The target was a SET domain-containing protein from Bradyrhizobium.

Target sequence: MLIVDTILKPDQFGGIGLFSPTHLPKDALVWIHNPIVDIAVTPEQYKALAPTFQALLDKHAYPRDHKANDGVVEYNADNARFMNHSSCPNTYQGDHCRIYTARDIKPGEELTCDYLSFDPSCDLSWNKEESPNVCAATV

Starting antibody Fv, with heavy (H:) and light (L:) chains each numbered sequentially and target residues left unprefixed: VH: EVKLVESGGGLVQPGGSLSLSCAASGFAFSAYFMTWVRQPPGKALEWLALIRDIDLGETTEYSASVKGRFTISRDNSQSILYLQMNALRAEDSATYYCTRLRQKLRRLDYWGQGTTLTVSS VL: DIQMTQSPASLSVSVGETVTITCRATKNVDTFVAWYQQKQGRSPQLLVYAARLLGDGVPSRFSGSGSGTQFSLRINSLQSEDFGNYYCQHGYELPFTFGGGTKLEIK

Predicted starting complex, target first:
């Protein structure tokens, strides 16, 4: 669930991206996992949903845990579903399934996250190091 | 079940024109970017064009090899993708594939069976 | 334009072997690399995207790795249905470009 104001605009590739209309300071909280807004859907639940909503899940949902391979998907019911991937993002995942700005965000700047490092299981971090401020050109 | 079925391939003389179509089913067609990719006999794949979804105004992009000669379009009411090909050359001889583009993490997740164009004098 | 250099051009191997195919980009493409399988007389099929995520219904014996400019596709315990052509592709920016392909043949 986004807790800051955002705007949807064309991204640099010509898709839809998520942008901040205002300045956000470094380490500002921008997103909190909330099961009312960030919906987990099992394969059995999927089958019971209306075809129109199945189409939204087909387009926007992502595997909740790639490693579990349990068929459970998560769907962001707010504009968070439009946040794009970067290996050099301006956000990072902190404790308790929270996402923070990795640096100062200028008005009009796109918010990005690393889809491949995000932990969708919402495991409470027990002093696990976050990877803020790291823009790795290579691994 | 997602399906993409191309048609309209054939034999054409140099300088001729041909229109390809791709019938799409099993997904909300208007909500997806669509692309054309070709493969000359025994050669690698070449991306040709894309058309964006309805929310992005169905804007188009072309590779330099076909820009000005080919036109990608879509009919969202019938779920059909088109490729109008003009000023055809021998190097345009290929199998042409209709593909669906997922813009998040940018992958061509579904492909049709292909339709073959031969440009020969 | 970004060029994708794929290696090797061909491999002759037996069922049950493990193979690795590599792909190099002329520019940093982040993780925006996909791998496709094309069997003789058929269309390409997505195997891997985002360098390491499996496409729908793809067996776990396939795996991808890499970021930046160096990428690999690994196939563990080859099955008879795995023989054919393999292509890498970057999706970082337009135009999308493909590797030259790797032909995987029965030894």
């Amino acid at each position: 669930m986004l807790i800051v104001d955002t705007i949807l605009k064309p991204d640099q590739f010509g898709g839809i991206g998520l942008f901040s209309p205002t300045h956000l300071p470094k380490d500002a909280l921008v997103w909190i996992h909330n099961p009312i807004v960030d919906i987990a859907v099992t394969p059995e639940q999927y089958k019971a949903l209306a075809p129109t909503f199945q189409a939204l899940l087909d387009k926007h949902a992502y595997p909740r845990d790639h490693k579990a391979n349990d068929g459970v998907v998560e769907y962001n019911a707010d504009n968070a579903r439009f946040m794009n991937h970067s290996s050099c993002p301006n956000t990072y995942q902190g404790d308790h399934c929270r996402i923070y700005t990795a640096r100062d965000i200028k008005p009009g700047e796109e918010l990005t996250c690393d889809y491949l490092s995000f932990d969708p299981s919402c495991d409470l971090s027990w002093n696990k190091e976050e990877s803020p401020n790291v823009c790795a050109a290579t691994v | 079940e997602v399906k993409l079925v191309e048609s309209g391939g054939g034999l054409v003389q140099p300088g001729g024109s041909l229109s390809l179509s791709c019938a799409a089913s099993g997904f909300a067609f208007s909500a997806y970017f669509m692309t054309w990719v070709r493969q000359p006999p025994g050669k690698a794949l070449e991306w040709l064009a894309l058309i964006r979804d309805i929310d992005l105004g169905e804007t188009t992009e072309y590779s330099a090899s076909v820009k000005g000669r080919f036109t990608i379009s879509r009919d969202n009411s019938q779920s059909i993708l088109y490729l109008q090909m003009n000023a055809l050359r021998a190097e345009d001889s290929a199998t042409y594939y209709c593909t669906r583009l997922r813009q998040k993490l940018r992958r061509l997740d579904y492909w049709g069976q292909g339709t073959t164009l031969t440009v020969s004098s | 334009d970004i060029q994708m250099t794929q290696s090797p051009a061909s491999l002759s191997v037996s069922v049950g072997e493990t193979v690795t195919i590599t792909c190099r980009a002329t520019k940093n493409v982040d993780t925006f690399v996909a791998w496709y399988q094309q069997k003789q007389g058929r269309s390409p099929q997505l195997l891997v995207y985002a360098a390491r995520l499996l496409g729908d219904g793809v067996p776990s014996r396939f795996s991808g790795s890499g970021s930046g400019t160096q990428f690999s596709l690994r196939i563990n315990s080859l099955q008879s249905e795995d023989f054919g052509n393999y292509y890498c592709q970057h999706g970082y920016e337009l135009p999308f470009t493909f590797g030259g392909g790797t032909k995987l043949e029965i030894k």

Every structure and binding effect described here was computed, and none was measured.

## Variant 1: H:R52G/L:L53D

We began with two substitutions in the second CDR loops. H:R52 had hydrogen-bonded to the backbone of F13 and G14, while L:L53 lay against H66 and L116. For this target, H:R52G/L:L53D was predicted to be a far worse binder than the starting design, our first baseline. The complex could not be modelled reliably, so we could only speculate that losing hydrogen bonds and putting a charge beside a leucine were both costly.

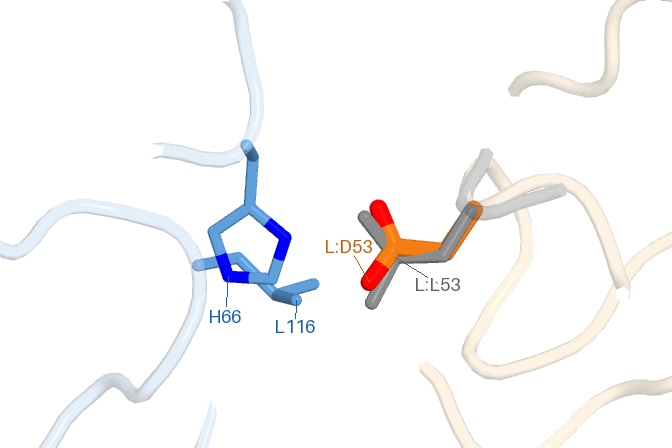
L:L53D near H66 and L116, with the old side chain gray, the new one orange and target residues blue. Only one of the repeated predictions is pictured each time, with dashes for its possible hydrogen bonds; a bond that most other predictions lack is treated as absent in the text.

## Variant 2: L:D30Y/L:F96W

In CDR-L1, L:D30 had hydrogen-bonded to H85 and S87, and in CDR-L3, L:F96 rested on F13. In simulations of the complex, L:D30Y/L:F96W was predicted to bind less favorably than the baseline. The tyrosine touched S87 but made none of the aspartate's hydrogen bonds, and the tryptophan found no lasting contact. Both larger side chains engaged the target less, which probably explained the decline.

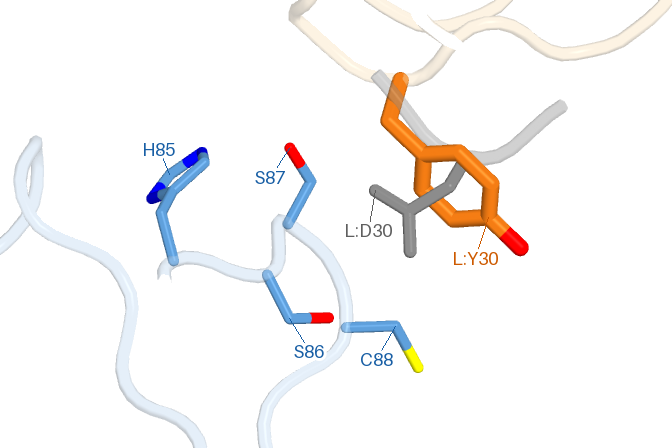
L:D30Y beside H85, S86, S87 and C88.

## Variant 3: L:L53G/L:F96W

The same tryptophan came next with a glycine at L:L53, the residue covering H66 and L116. At first pass, L:L53G/L:F96W seemed to hurt predicted binding. This time the tryptophan did reach F13, but glycine, having no side chain, gave up the leucine's contacts. Lost nonpolar packing was a plausible cause, although the shared tryptophan remained a suspect.

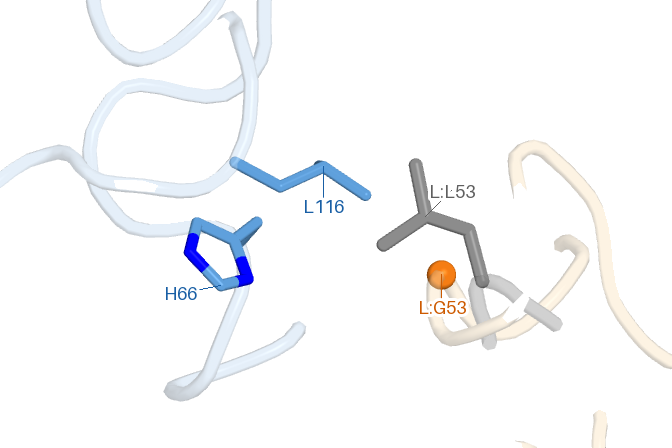
L:L53G with H66 and L116.

## Variant 4: L:T31S/L:L94Y

In CDR-L1, L:T31 had hydrogen-bonded to H85 and touched L116, while L:L94 in CDR-L3 leaned on F13. The L:T31S/L:L94Y variant was predicted to bind the target better, and it became the baseline.

The serine only grazed its neighbors, whereas the tyrosine kept the F13 contact, where two aromatic rings may have fitted well. Across the interface, H:Y32 shifted from K59 to A55 and D58, hydrogen-bonding to the latter. We could not divide the credit between the substitutions.

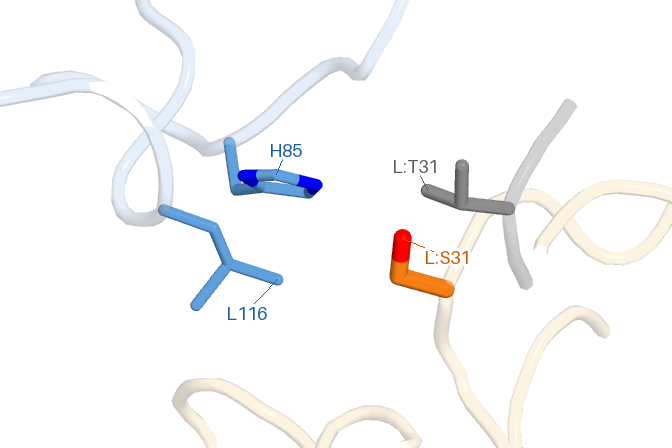
L:T31S next to H85 and L116.

## Variant 5: H:L105Y/L:Y94T

H:L105 in CDR-H3 had sat against H85 and Y115, and the newly acquired L:Y94 against F13. Against this target, H:L105Y/L:Y94T was computed to be a worse binder than the baseline. H:Y105 kept Y115 but exchanged H85 for L116, and neighboring H:K104 lost its hydrogen bond to Y115. The threonine hardly reached F13. Crowding at one site or too little bulk at the other could have been responsible.

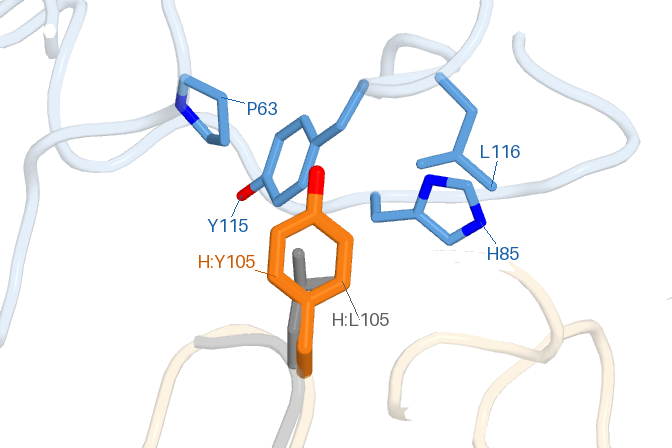
H:L105Y among P63, H85, Y115 and L116.

## Variant 6: H:L56I/L:L53Y

Two leucines changed here: H:L56, which lay on G15 and I16 from CDR-H2, and L:L53, which now spanned P63, H66 and L116. In the modelled complex, H:L56I/L:L53Y was expected to bind less favorably than the baseline. Isoleucine preserved both contacts, but tyrosine retained only L116. H:L105 also left H85, and L:A50 left L116. The flat ring probably suited this patch less well than a compact leucine.

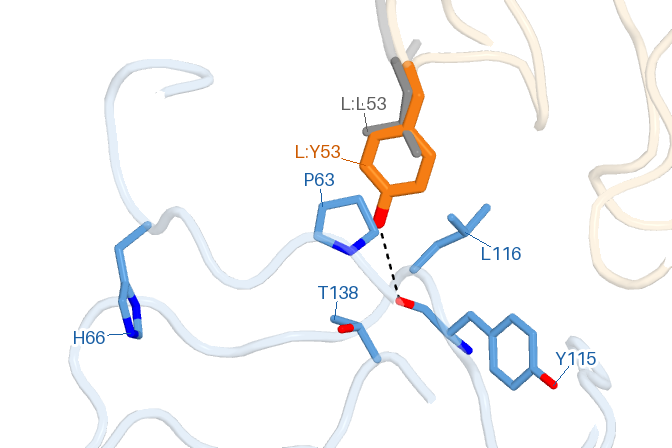
L:L53Y with P63, H66, Y115, L116 and T138.

## Variant 7: H:Y32S/H:R106Y

From CDR-H1, H:Y32 had covered A55 and D58 on a target helix and hydrogen-bonded to D58. H:R106 in CDR-H3 lay against F13. A first look at H:Y32S/H:R106Y suggested a large loss in predicted binding. Serine made no lasting contact, the new tyrosine just brushed F13, and H:R102 lost its salt bridge to D58. Weakening two separate parts of the interface probably explained the size of the drop.

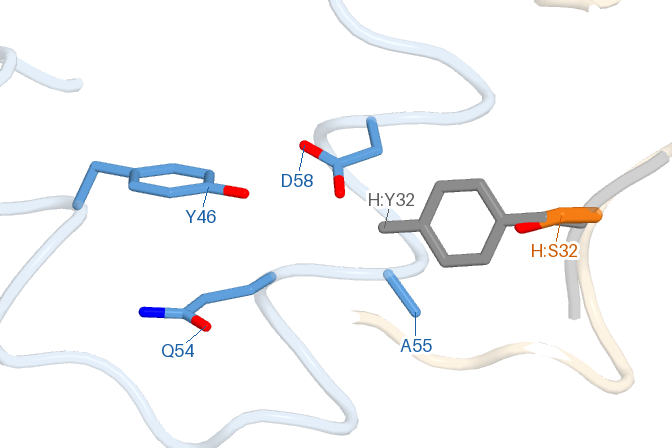
H:Y32S facing Y46, Q54, A55 and D58.

## Variant 8: H:R106Y/L:D30F

H:R106 again gave up its place on F13 to tyrosine, while phenylalanine replaced L:D30, the partner of H85 and S87. The H:R106Y/L:D30F variant was predicted to bind the target far worse. The tyrosine held no contact, and the phenylalanine touched C88 instead of the aspartate's partners. Its ring could not supply those hydrogen bonds, and arginine's long, flexible chain apparently reached F13 better than tyrosine did.

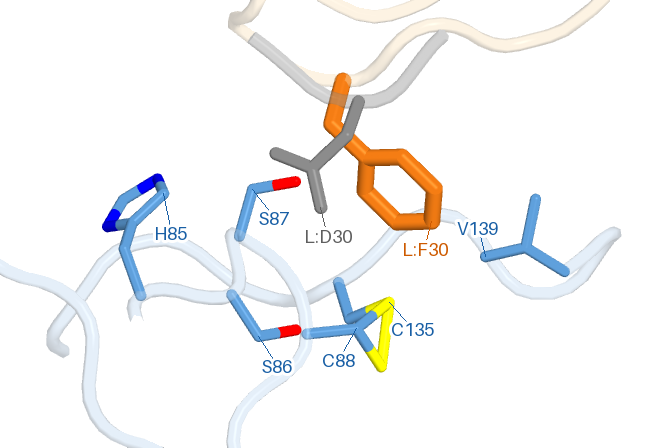
L:D30F near H85, S86, S87, C88, C135 and V139.

## Variant 9: L:L54N/L:Y94W

L:L54 in CDR-L2 had touched N69, and L:Y94 had rested on F13. For this target, L:L54N/L:Y94W was predicted to be about as good a binder as the baseline, which we kept. Asparagine only skimmed N69, while tryptophan maintained the F13 contact. Unless the effects cancelled, N69 mattered little and either aromatic side chain served at L:94.

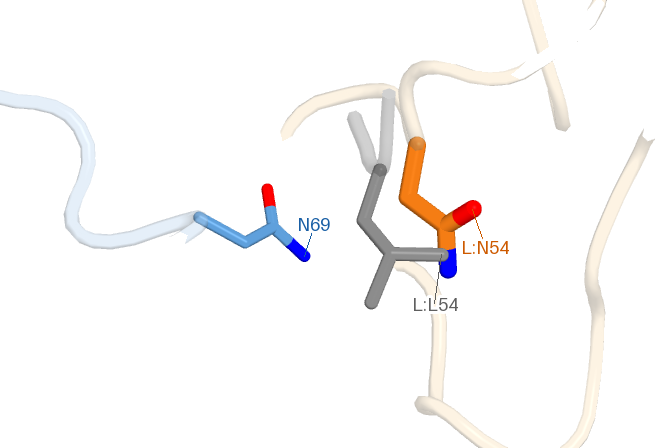
L:L54N beside N69.

## Variant 10: H:Y32S/H:R106I

We returned to H:Y32, on A55 and D58, and H:R106, on F13, now pairing serine with isoleucine. In simulations, H:Y32S/H:R106I was predicted to bind far less favorably than the baseline. Neither new residue stayed in contact with the target, and the salt bridge from H:R102 to D58 disappeared again. Hydrophobic character alone seemed insufficient at H:106, where isoleucine may have been too short.

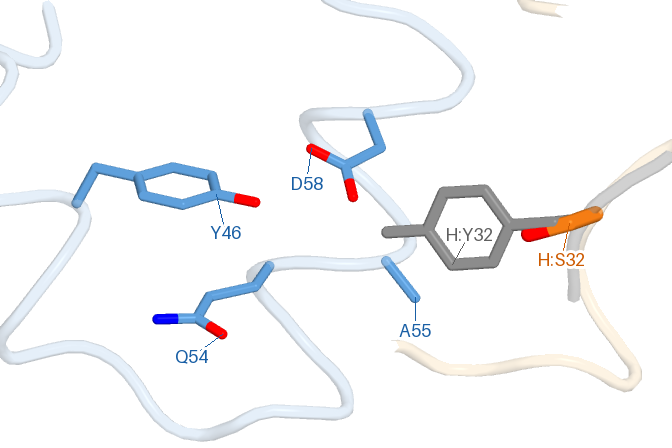
H:Y32S opposite Y46, Q54, A55 and D58.

## Variant 11: H:A28L/H:D53H

H:A28 in CDR-H1 had only grazed P51, T52 and A55, while H:D53 in CDR-H2 formed a salt bridge with K59. At first pass, H:A28L/H:D53H seemed neutral for predicted binding, and the baseline stayed. Leucine settled onto T52 and A55, and histidine lay against K59 without the salt bridge. Added packing may have offset the lost charge pair, or both changes may have mattered little.

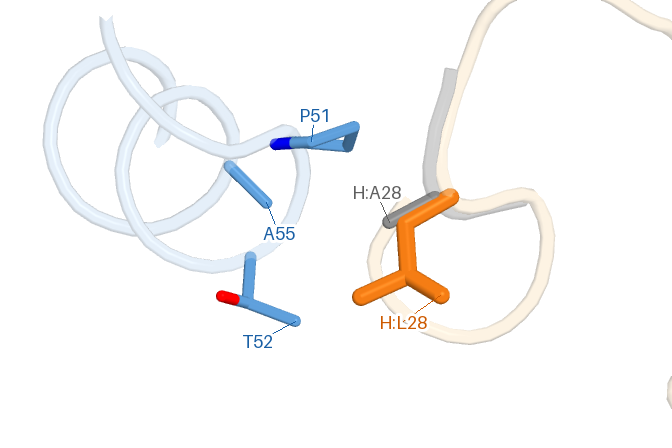
H:A28L with P51, T52 and A55.

## Variant 12: H:Y32P/L:S31T

Proline replaced H:Y32, the contact for A55 and D58, and L:S31, which scarcely touched H85 and L116, reverted to threonine. The H:Y32P/L:S31T variant was computed to bind the target worse. Threonine regained its hydrogen bond to H85, but proline made no lasting contact, and H:R100 lost its salt bridge to D58. The losses around D58 probably outweighed the recovered bond.

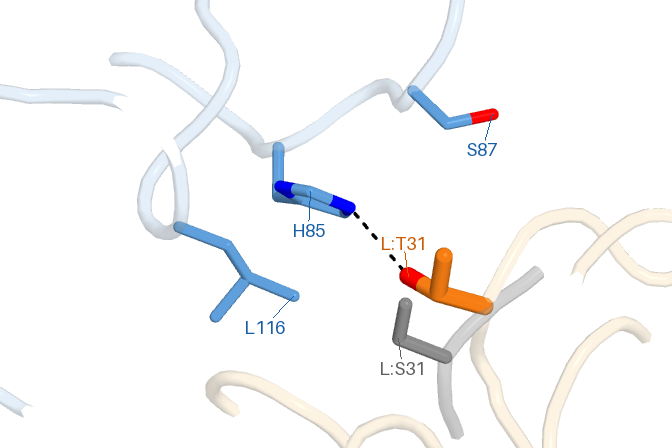
L:S31T near H85, S87 and L116.

## Variant 13: H:Y32V/L:S31T

The same reversion at the loosely engaged L:S31 came with valine in place of H:Y32 on the helix. Against this target, H:Y32V/L:S31T was predicted to be a worse binder than the baseline. Threonine recovered both H85 and L116, yet valine failed to engage the helix, and the H:R100 salt bridge broke again. This suggested that the trouble went beyond proline's backbone constraints, and that tyrosine's reach and hydroxyl mattered.

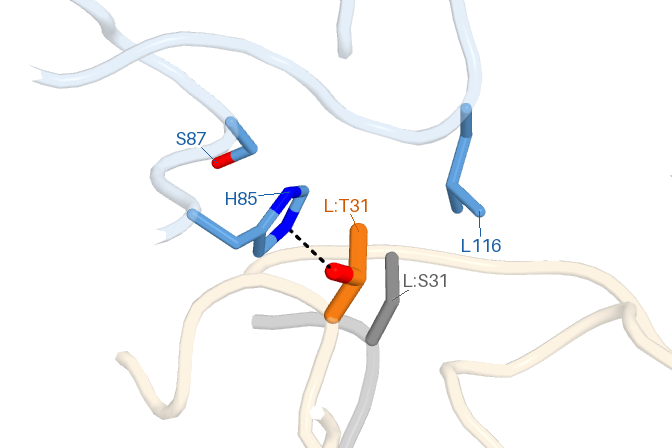
L:S31T alongside H85, S87 and L116.

## Variant 14: H:R102P/L:F96M

H:R102 in CDR-H3 had held D58 through packing, a salt bridge and a hydrogen bond to its backbone, while L:F96 touched F13. In the modelled complex, H:R102P/L:F96M was predicted to bind less favorably than the baseline. Methionine kept F13, but proline lost D58, and the unchanged H:Y32 also let go of the helix. New contacts to F13, H85 and S86 did not compensate. We inferred that the residues around D58 supported one another.

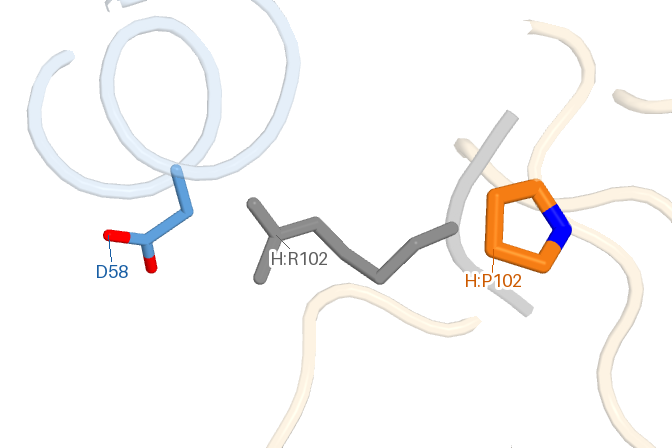
H:R102P next to D58.

## Variant 15: H:K104N/L:Y94W

H:K104 in CDR-H3 had hydrogen-bonded to Y115 and to the backbone of H60 and R81, and L:Y94 lay on F13. A first look at H:K104N/L:Y94W suggested little change in predicted binding, so the baseline stood. Asparagine found different partners, touching K59 and hydrogen-bonding to the backbone of A61, while tryptophan again held F13. A polar side chain apparently had more than one way to fit at H:104.

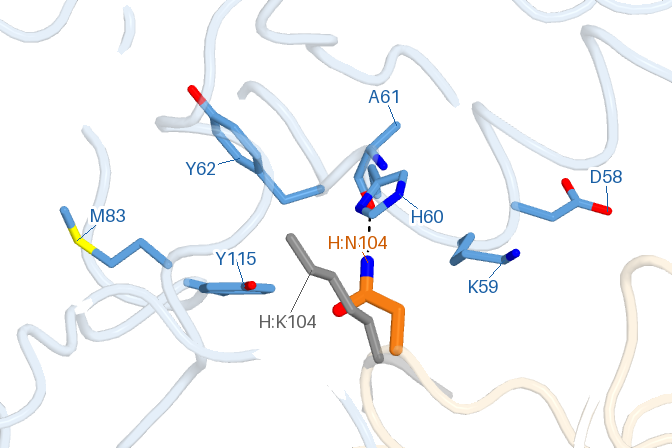
H:K104N among D58, K59, H60, A61, Y62, M83 and Y115.

## Variant 16: H:F33W/L:F96L

H:F33 in CDR-H1 had made no lasting contact with the target, whereas L:F96 had touched F13. The H:F33W/L:F96L variant was predicted to bind the target better, and it became the baseline.

Tryptophan spread across F13, G14 and G15, while leucine retained F13 and H:L56 gave up G15. Glycines leave the backbone exposed, which can suit a broad, flat ring. That new packing was a likely contributor, though the smaller leucine may also have helped, and neither was tested alone.

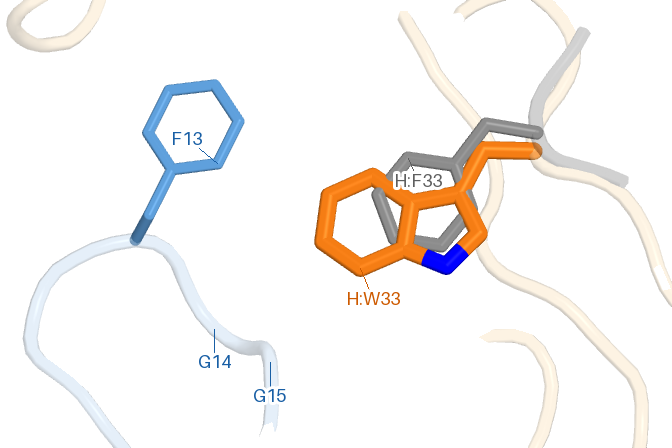
H:F33W with F13, G14 and G15.

## Variant 17: H:Y32S/L:S31D

Serine replaced H:Y32, still on A55 and D58, and aspartate replaced L:S31, which only brushed H85, S87 and L116. For this target, H:Y32S/L:S31D was computed to be a worse binder than the baseline. Aspartate hydrogen-bonded to H85 and touched S87, but neighboring L:D30 lost its own bond to H85. Serine again left the helix, and H:R102 lost its salt bridge. The light chain had merely swapped partners for H85, so the D58 losses probably dominated.

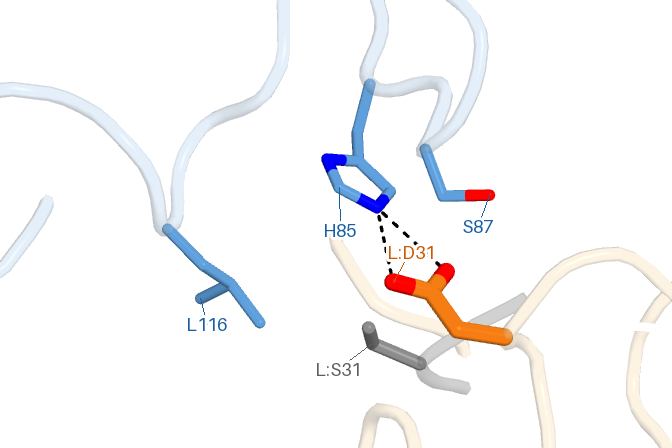
L:S31D beside H85, S87 and L116.

## What the predictions favored

The best design was variant 16, carrying H:F33W/L:T31S/L:L94Y/L:F96L. It was predicted to bind far better than the start, with a confidently modelled interface.

Final sequence: VH: EVKLVESGGGLVQPGGSLSLSCAASGFAFSAYWMTWVRQPPGKALEWLALIRDIDLGETTEYSASVKGRFTISRDNSQSILYLQMNALRAEDSATYYCTRLRQKLRRLDYWGQGTTLTVSS VL: DIQMTQSPASLSVSVGETVTITCRATKNVDSFVAWYQQKQGRSPQLLVYAARLLGDGVPSRFSGSGSGTQFSLRINSLQSEDFGNYYCQHGYEYPLTFGGGTKLEIK

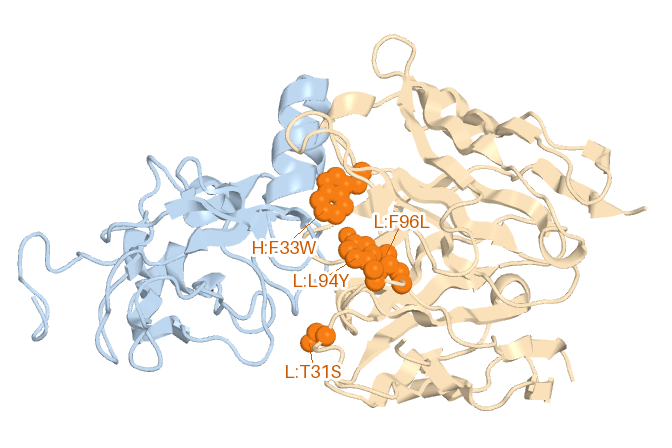
The final complex, with the target pale blue, the binder pale orange and the side chains that differ from the start as orange spheres.

Because substitutions came in pairs, preferences at single positions remained inferences. Around F13 to I16, the predictions favored broad packing: tryptophan at H:33, tyrosine or tryptophan at L:94, and leucine at L:96 and H:56, together with arginines at H:52 for backbone hydrogen bonds and H:106 for reach.

At D58, they favored H:Y32 working with the salt bridges from H:R100 and H:R102. Around H85 and S87, they favored aspartate at L:30, with a small serine accepted at L:31. Leucines at H:105 and L:53 suited the surface formed by H85, Y115, H66 and L116. H:28, H:53, H:104 and L:54 appeared more tolerant.

The changes to avoid were those found in variants with poorer predicted binding: shrinking H:Y32, removing the arginines at H:52, H:102 or H:106, putting an aromatic ring at L:30 or tryptophan at L:96, and exchanging L:L53 for something charged, tiny or bulky.